# Mutating an antibody Fv against a GIY-YIG domain

The target was a bacterial GIY-YIG domain-containing protein.

Target sequence: MRVGITVYVLRSKLTGKRYVGITNDLPRRLREHQSKASKAGQLLGEFEVLRQEHFASHEAARSREKFLKSGQGRKWLDEQYGTGPARGG

Starting Fv, numbered sequentially along each chain: VH: QVQLVQSGAEVRKPGASTKVSCKASGYTLTKYDMHWVRQAPGQGLEWMGIILAFDDKPTYAQKLQGRVTMTRDTSTSTVYMELSSLRSEDTAVYYCARARGVVQGSTDSLAYWGQGTLVTVSS VL: QSVLTQPSSVSGTPGQRVTISCSGSSSNIAYVPVNWYQQLPGTAPKLLIYGSSYRPSGVPDRFSGSKSGTSASLAISGLQSEDEADYYCAAEVIGDTGLVFGGGTKLTVL

Modelled complex:
Amino acid sequence: MRVGITVYVLRSKLTGKRYVGITNDLPRRLREHQSKASKAGQLLGEFEVLRQEHFASHEAARSREKFLKSGQGRKWLDEQYGTGPARGG
Amino acid sequence: QVQLVQSGAEVRKPGASTKVSCKASGYTLTKYDMHWVRQAPGQGLEWMGIILAFDDKPTYAQKLQGRVTMTRDTSTSTVYMELSSLRSEDTAVYYCARARGVVQGSTDSLAYWGQGTLVTVSS
Amino acid sequence: QSVLTQPSSVSGTPGQRVTISCSGSSSNIAYVPVNWYQQLPGTAPKLLIYGSSYRPSGVPDRFSGSKSGTSASLAISGLQSEDEADYYCAAEVIGDTGLVFGGGTKLTVL
């Protein structure tokens, strides 16, 4: 059963750029991005979910979203996941 | 040289509790997420829960809510998993596992595993 | 409840190529990377493939992974007797917390 608010991070497979979003229904929101029904989906093209974090309160989720969109949050994401598509060889 | 060393095998009766420890070395415990995964004899892997790096609040698999507690002690670099109200179907090897934490593109890919702790629940 | 479906067993002979499939749904595999784990008898799982197609240091290049739509695949070329093991795919559950593992595939080298 799905609960609460999700803060999520997408990465474009073509450009490596990230998008931070917030939603109460991540599967629906991802379908909107994939179908280009959102501005973010239009800009991202093909993407993957890099991270999702789930919160019981809207206030906690908004605080985390704000951090991940900040310069410090972007640096943290770089340290965890890198800045672009990964290659094995 | 990341190592995860777990406490030894246990035999418990139904209704009891077990607490498995996982001592981490070779990295800073608070920099990486830690997962627990179990495997019943002859069965596949089952995810139990996670404690996130940026805070020590855990999230558990829904089927285990109310029976499992995961904690972290940074002063001893040890993570614990406690499972209460044990049943025979809780007989399994319990693993702690740490995410890879790579520079590129990895989501919760479990690169480092403890050796496993067999917990046997028998009447 | 998300499910990753793998065949229960596959077999091959030394030197050949085998593949192991992992089928999911549009709400998991389509949007998340798939990881693969190898488990030798009596041992902990070992990360074999991450990010759907990348190999950790120390994993031979005869192991490869791919993902398309709601399906992922692990391929093992140049099959060797030491490859006999159980193999699991795994992915995050979209819109929920945690990982889901496939049921596992027993690879037998004949």
């Amino acid at each position: 059963m799905r609960v609460g608010i999700t803060v999520y991070v997408l990465r474009s497979k073509l450009t490596g750029k990230r998008y931070v979003g917030i939603t109460n229904d991540l599967p629906r929101r991802l379908r909107e991005h994939q179908s280009k029904a959102s501005k973010a989906g239009q800009l991202l093209g093909e993407f993957e979910v890099l991270r999702q974090e789930h919160f019981a309160s809207h206030e906690a989720a908004r605080s985390r979203e704000k951090f991940l969109k900040s310069g410090q949050g972007r640096k943290w994401l770089d340290e965890q996941y890198g800045t672009g598509p990964a290659r094995g060889g | 040289q990341v190592q995860l060393v777990q406490s030894g095998a246990e035999v418990r009766k139904p209704g009891a509790s077990t607490k498995v420890s996982c001592k981490a070395s070779g990295y800073t415990l608070t920099k990486y997420d830690m997962h627990w995964v179990r495997q019943a004899p002859g069965q596949g892997l089952e995810w139990m829960g996670i404690i996130l790096a940026f805070d020590d609040k855990p999230t558990y698999a829904q089927k285990l809510q109310g029976r499992v507690t995961m904690t972290r002690d940074t002063s001893t670099s040890t993570v614990y998993m406690e499972l209460s109200s044990l049943r025979s179907e809780d007989t399994a090897v319990y693993y702690c596992a740490r995410a890879r934490g790579v520079v590129q593109g990895s989501t919760d890919s479990l690169a480092y595993w403890g050796q496993g702790t067999l917990v046997t629940v028998s009447s | 409840q998300s499910v990753l479906t793998q065949p229960s067993s596959v077999s091959g002979t030394p030197g050949q190529r085998v593949t192991i499939s992992c089928s999911g749904s549009s709400s998991n595999i389509a949007y998340v990377p798939v990881n693969w784990y190898q488990q030798l008898p009596g041992t902990a799982p070992k990360l074999l493939i991450y990010g759907s197609s990348y190999r950790p240091s120390g994993v031979p290049d005869r192991f490869s992974g791919s993902k398309s739509g709601t399906s992922a695949s692990l391929a093992i070329s140049g099959l060797q007797s030491e490859d006999e093991a159980d193999y699991y795919c795994a992915a995050e559950v979209i819109g929920d917390t945690g990982l889901v593992f496939g049921g596992g595939t027993k690879l037998t080298v004949l």

All structures and binding outcomes here came from prediction, not measurement.

## Round 1: VH T107S and VL T97N

Think of VH T107S/VL T97N as a predicted upgrade to binding. In CDR-L3, threonine had only grazed target H54, whereas the longer asparagine packed against it and formed a hydrogen bond. VH 107 brushed target Y81 with either side chain. The new bond was a plausible cause, though neither mutation was tested alone. Both entered the reference.

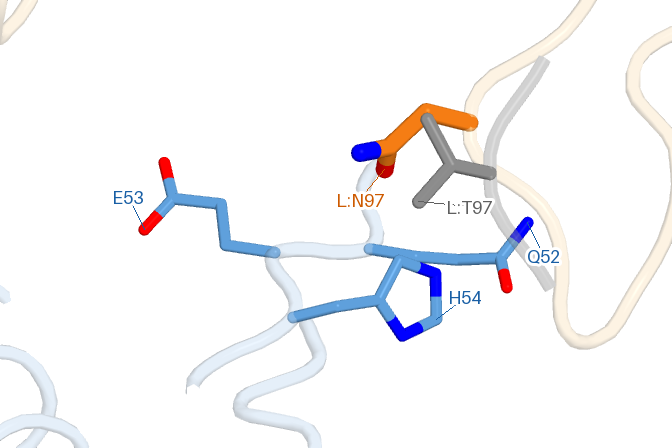
VL T97N near target Q52, E53 and H54, with the old side chain gray, the new one orange and the target blue. In every panel, a dashed line is a polar contact in that particular model; the text counts only contacts that most of the models share.

## Round 2: VH S106T and VL I94T

The modelled effect of VH S106T/VL I94T was detrimental. VL I94 had rested on target L26, P27, L30 and V49. Threonine retained only the leucines, and its hydroxyl may have suited that nonpolar patch poorly. VH 106 remained peripheral, while the salt bridge from VL K67 to target E48 and the new bond to target H54 disappeared.

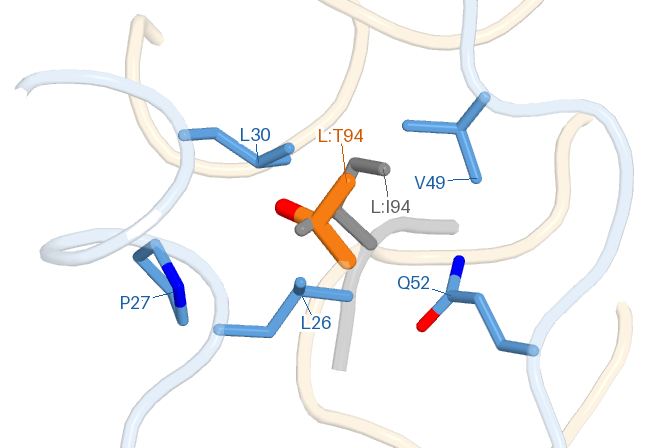
VL I94T beside target L26, P27, L30 and V49.

## Round 3: VH S106A and VL R55K

With VH S106A/VL R55K, the target was predicted to be held far more weakly. The Fv docked differently, moving VH 106 from near target Q80 and Y81 to the strand at Q52–H54. VL 55 made no consistent contact before or after, and the local contacts did not explain the rearrangement.

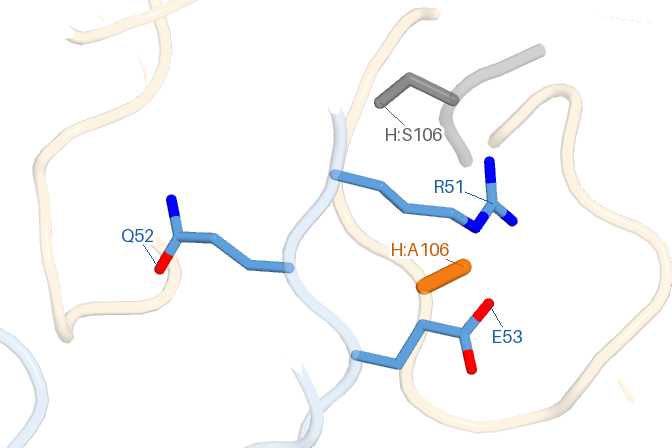
VH S106A near target R51, Q52 and E53, with the old binder superposed on the new pose.

## Round 4: VH A53D

The VH A53D variant was a worse predicted binder than the reference. Alanine in CDR-H2 had hardly reached target R51 and W76; aspartate formed a salt bridge with the first and hydrogen-bonded and packed with the second. However, VH Y32 left target Q80, and VL N97 lost its bond to target H54. Perhaps the new contacts did not repay the cost of desolvating a carboxylate.

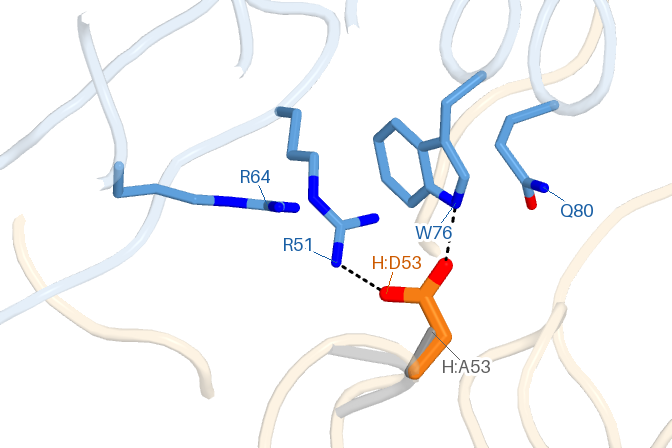
VH A53D among target R51, R64, W76 and Q80.

## Round 5: VH V103R/G105A

VH V103R/G105A was an upgrade to computed binding. In CDR-H3, valine had merely skimmed target G82, but arginine reached along the C-terminal loop, bonding to the T83 backbone and packing on G84. Its long, donor-rich side chain probably suited that exposed main chain. VH A105 made only glancing contacts. VH S107 gained a backbone hydrogen bond with target L50, while VH V102 released target E79. The pair joined the reference.

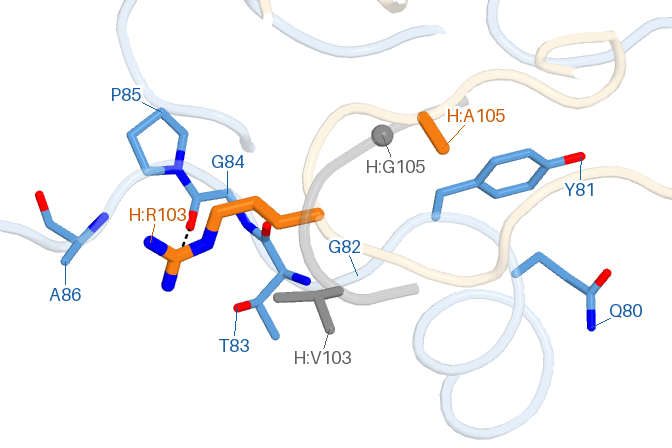
VH V103R/G105A along target Q80–A86, with the old binder superposed on the new pose.

## Round 6: VH Q104V and VL Y31L

VH Q104V/VL Y31L had an unfavorable effect on predicted binding. In CDR-L1, Y31 had packed on target L30, Q34 and F47 and hydrogen-bonded to Q34. Leucine kept the backbone bond to target V49 but lost F47 and the Q34 bond. VH V104 made little contact, and although VH A105 settled against target L50 and Y81, the previous round's gains vanished. Either mutation could have been responsible.

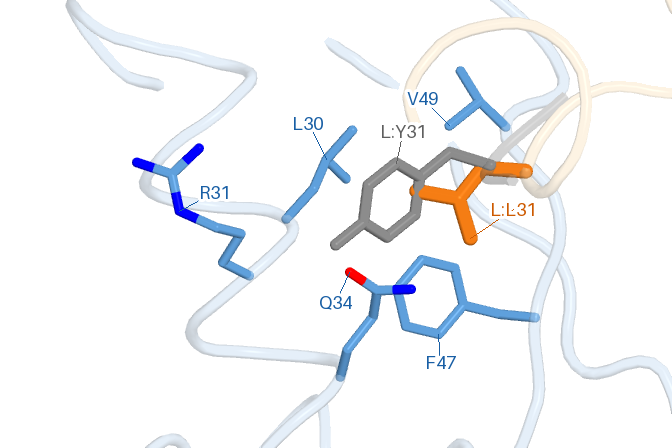
VL Y31L beside target L30, Q34, F47 and V49.

## Round 7: VH F54I and VL Y31R/D96G

With VH F54I and VL Y31R/D96G, the expected hold on the target was much weaker. No reliable docking emerged, so the new contacts could not be read. The mutations removed the VH ring lying on target E53, F55 and R64 and the VL ring beside target L30 and F47. They also loosened a CDR-L3 backbone that had bonded to target H54. The blame could not be apportioned.

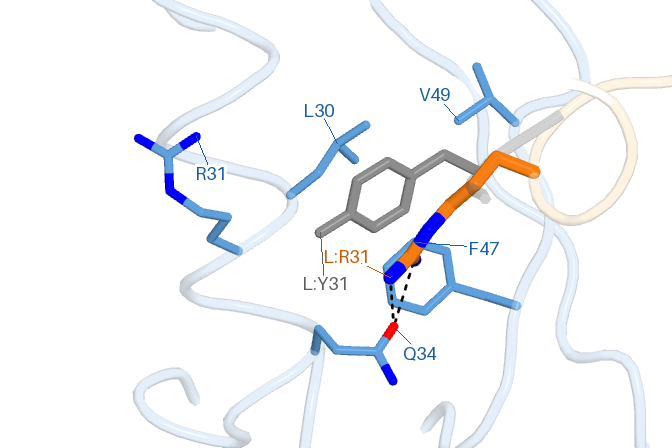
VL Y31R with target L30, R31, Q34 and F47.

## Round 8: VH S106V

VH S106V made a poorer modelled binder than the reference. Both side chains only brushed target L50 and Y81, but hydrogen bonds disappeared from VH R103 to target T83, VH S107 to target L50, and VL E92 to target Q52. This suggested that serine mattered through the shape of CDR-H3.

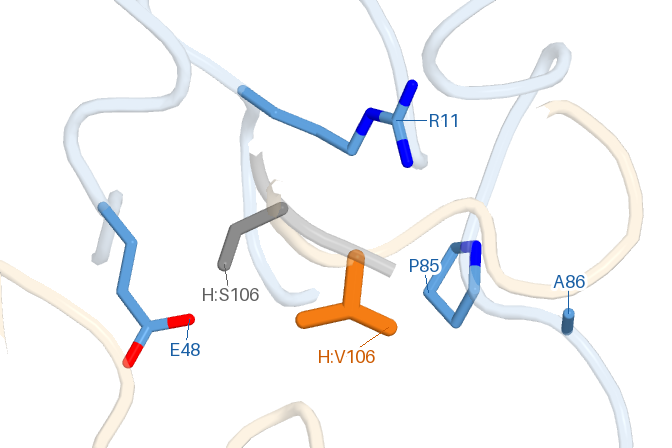
VH S106V near target R11, E48, P85 and A86, with the old binder superposed on the new pose.

## Round 9: VH K57N

Think of VH K57N as roughly neutral for predicted binding. Neither residue engaged the target consistently from this CDR-H2 position, which probably explained the tolerance. VH R103 traded target T83 and G84 for G82. The reference kept lysine.

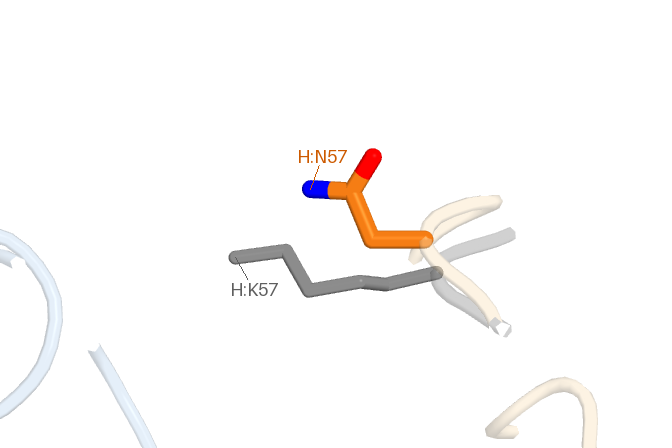
VH K57N, with no target residue close enough to draw.

## Round 10: VH Q104G

The computed effect of VH Q104G was favorable. Glutamine had done little beyond grazing target R11 and Y81, and glycine was similarly detached. The gain appeared at VL Y54, which bonded to the target A86 backbone and packed on A86 and R87, although VL D96 lost its bond to target H54. Removing the side chain may have made room for the target's tail. G104 was carried forward.

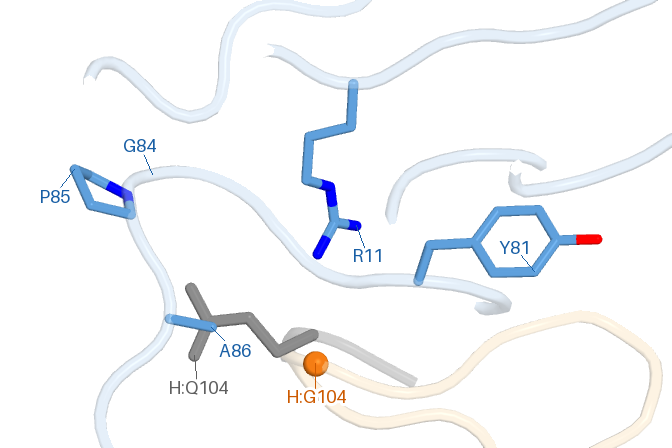
VH Q104G near target R11, Y81 and G84–A86.

## Round 11: VH D33Y

Were VH D33Y adopted, the model expected a far weaker grip on the target. The CDR-H1 aspartate had formed a salt bridge with target R51, and tyrosine found no stable partner. The pose shifted, and VH K31 lost target W76, E79 and Q80. Because this mutation came alone, it was good evidence that the charge pair anchored the heavy chain.

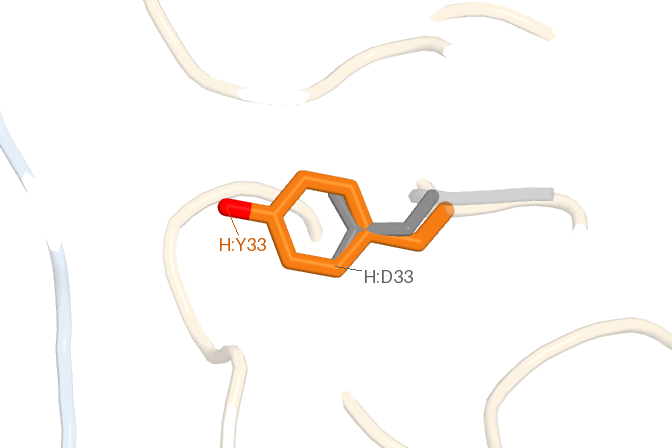
VH D33Y, with the old binder superposed on the new pose and no target residue close enough to draw.

## Round 12: VL E92L/V93D/I94V

The VL E92L/V93D/I94V variant was a better predicted binder than the reference. L92 replaced a hydrogen bond to target Q52 with packing, and D93 preserved its backbone bond to that residue. V94 retained only target L26 and L30, as threonine had, so losing P27 and V49 was evidently tolerable. CDR-H2 also resettled: VH A53 engaged target R64 and W76, and VH F54 moved from target E53 and F55 to F67. All three mutations entered the reference, with their contributions unresolved.

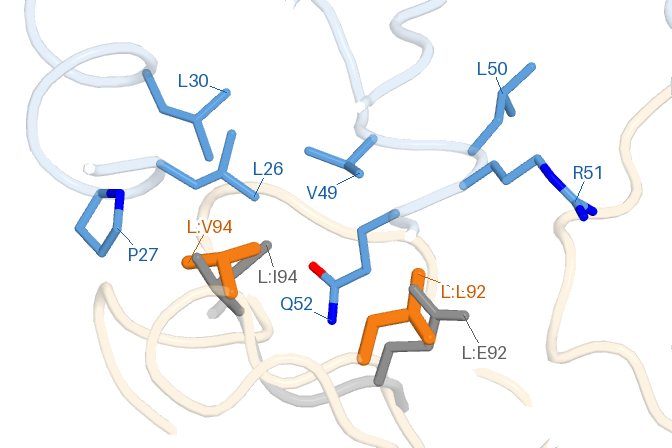
VL E92L/I94V near target L26, L30, V49 and Q52.

## Round 13: VH L52N and VL Y31I

VH L52N/VL Y31I was about neutral for modelled binding. VH 52 gave up packing on target E53, and CDR-H2's recent gains reversed. VL I31 lacked the hydrogen bond to target Q34 but still covered L30, Q34 and F47 and added packing on V49. Fit to this patch may therefore have mattered more than the hydroxyl. The reference was unchanged.

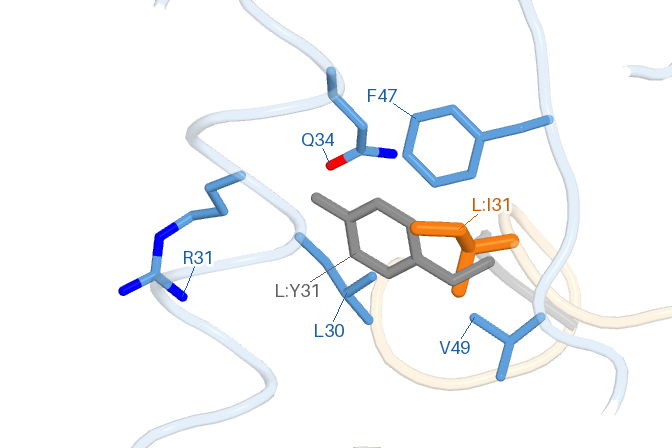
VL Y31I against target L30, Q34, F47 and V49.

## Round 14: VH S106K and VL Y31W

The effect of VH S106K/VL Y31W on predicted binding was strongly detrimental. Tryptophan kept tyrosine's packing and reached target R31, but lost the Q34 hydrogen bond. VH S106 had by now packed on target L50; lysine scarcely met it, and neighboring VH S107 lost its bonds to the L50 backbone. That echoed S106V, although the bulky indole could also have contributed.

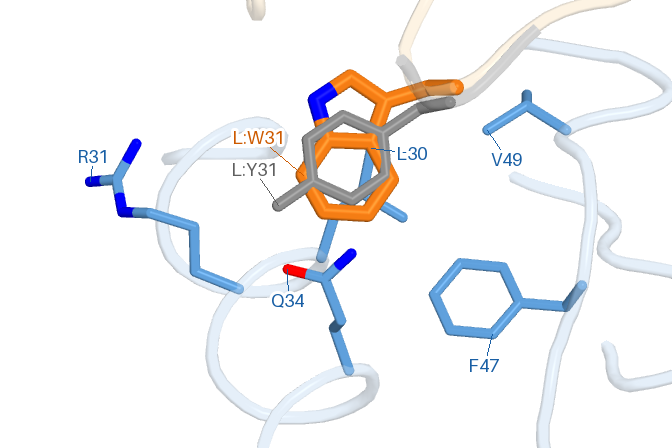
VL Y31W beside target L30, R31, Q34 and F47.

## Round 15: VL Y31L/L92W

With VL Y31L/L92W, the target was expected to be held more weakly. W92 both packed on and hydrogen-bonded to target Q52, but L31's packing shrank to target L30 alone. VH A53 and F54 again lost their newer contacts. Poorer coverage of the target F47 patch was a plausible cause, though not an isolated one.

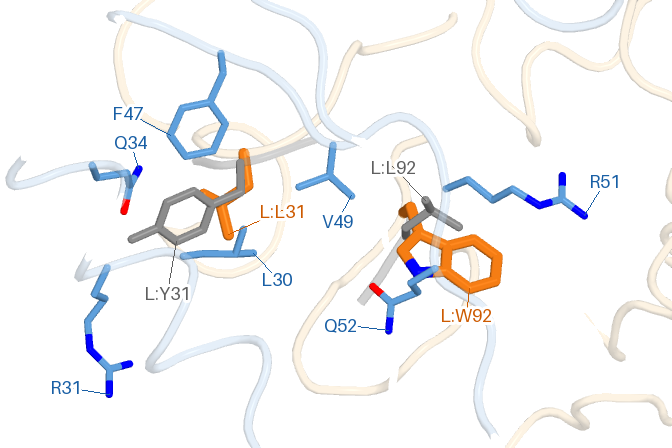
VL Y31L/L92W near target L30, Q34, F47 and Q52.

## The final design

The round 12 design was the best overall, with a confidently modelled interface and far better predicted binding than the start. It carried VH V103R/Q104G/G105A/T107S and VL E92L/V93D/I94V/T97N.

Final sequences: VH: QVQLVQSGAEVRKPGASTKVSCKASGYTLTKYDMHWVRQAPGQGLEWMGIILAFDDKPTYAQKLQGRVTMTRDTSTSTVYMELSSLRSEDTAVYYCARARGVRGASSDSLAYWGQGTLVTVSS VL: QSVLTQPSSVSGTPGQRVTISCSGSSSNIAYVPVNWYQQLPGTAPKLLIYGSSYRPSGVPDRFSGSKSGTSASLAISGLQSEDEADYYCAALDVGDNGLVFGGGTKLTVL

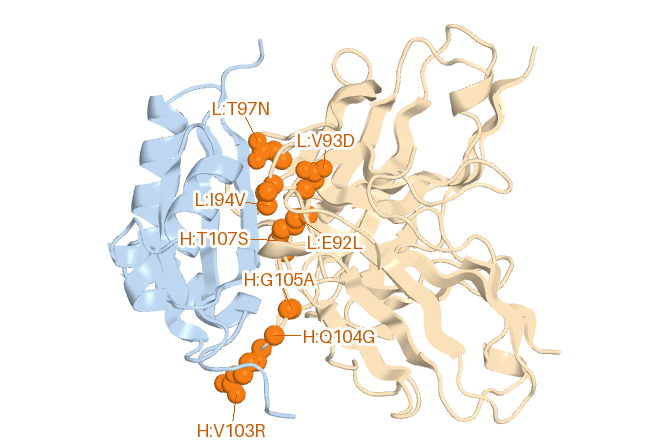
The final complex, with the target pale blue, the binder pale orange and the mutated side chains as orange spheres.

## What this target wants

The predictions favored a binder that hydrogen-bonded to the target strand at V49, L50 and Q52 through the backbones of VL 31, VH 107 and VL 93. Aspartate at VH 33, facing target R51, was the clearest side-chain requirement. VL K67 supplied another salt bridge, to target E48.

The best models covered target L30 and F47 with tyrosine at VL 31, where isoleucine also appeared tolerable. They placed a nonpolar side chain at VL 94 against target L26 and L30, and phenylalanine at VH 54 against target F67 and W76. Asparagine at VL 97 lay on target H54. Along the target's tail, they favored arginine at VH 103 followed by small residues, particularly glycine at VH 104.

The predictions argued against tyrosine at VH 33, aspartate at VH 53 and replacing VH S106. Every substitution for that serine accompanied weaker computed binding, although only valine was tested alone.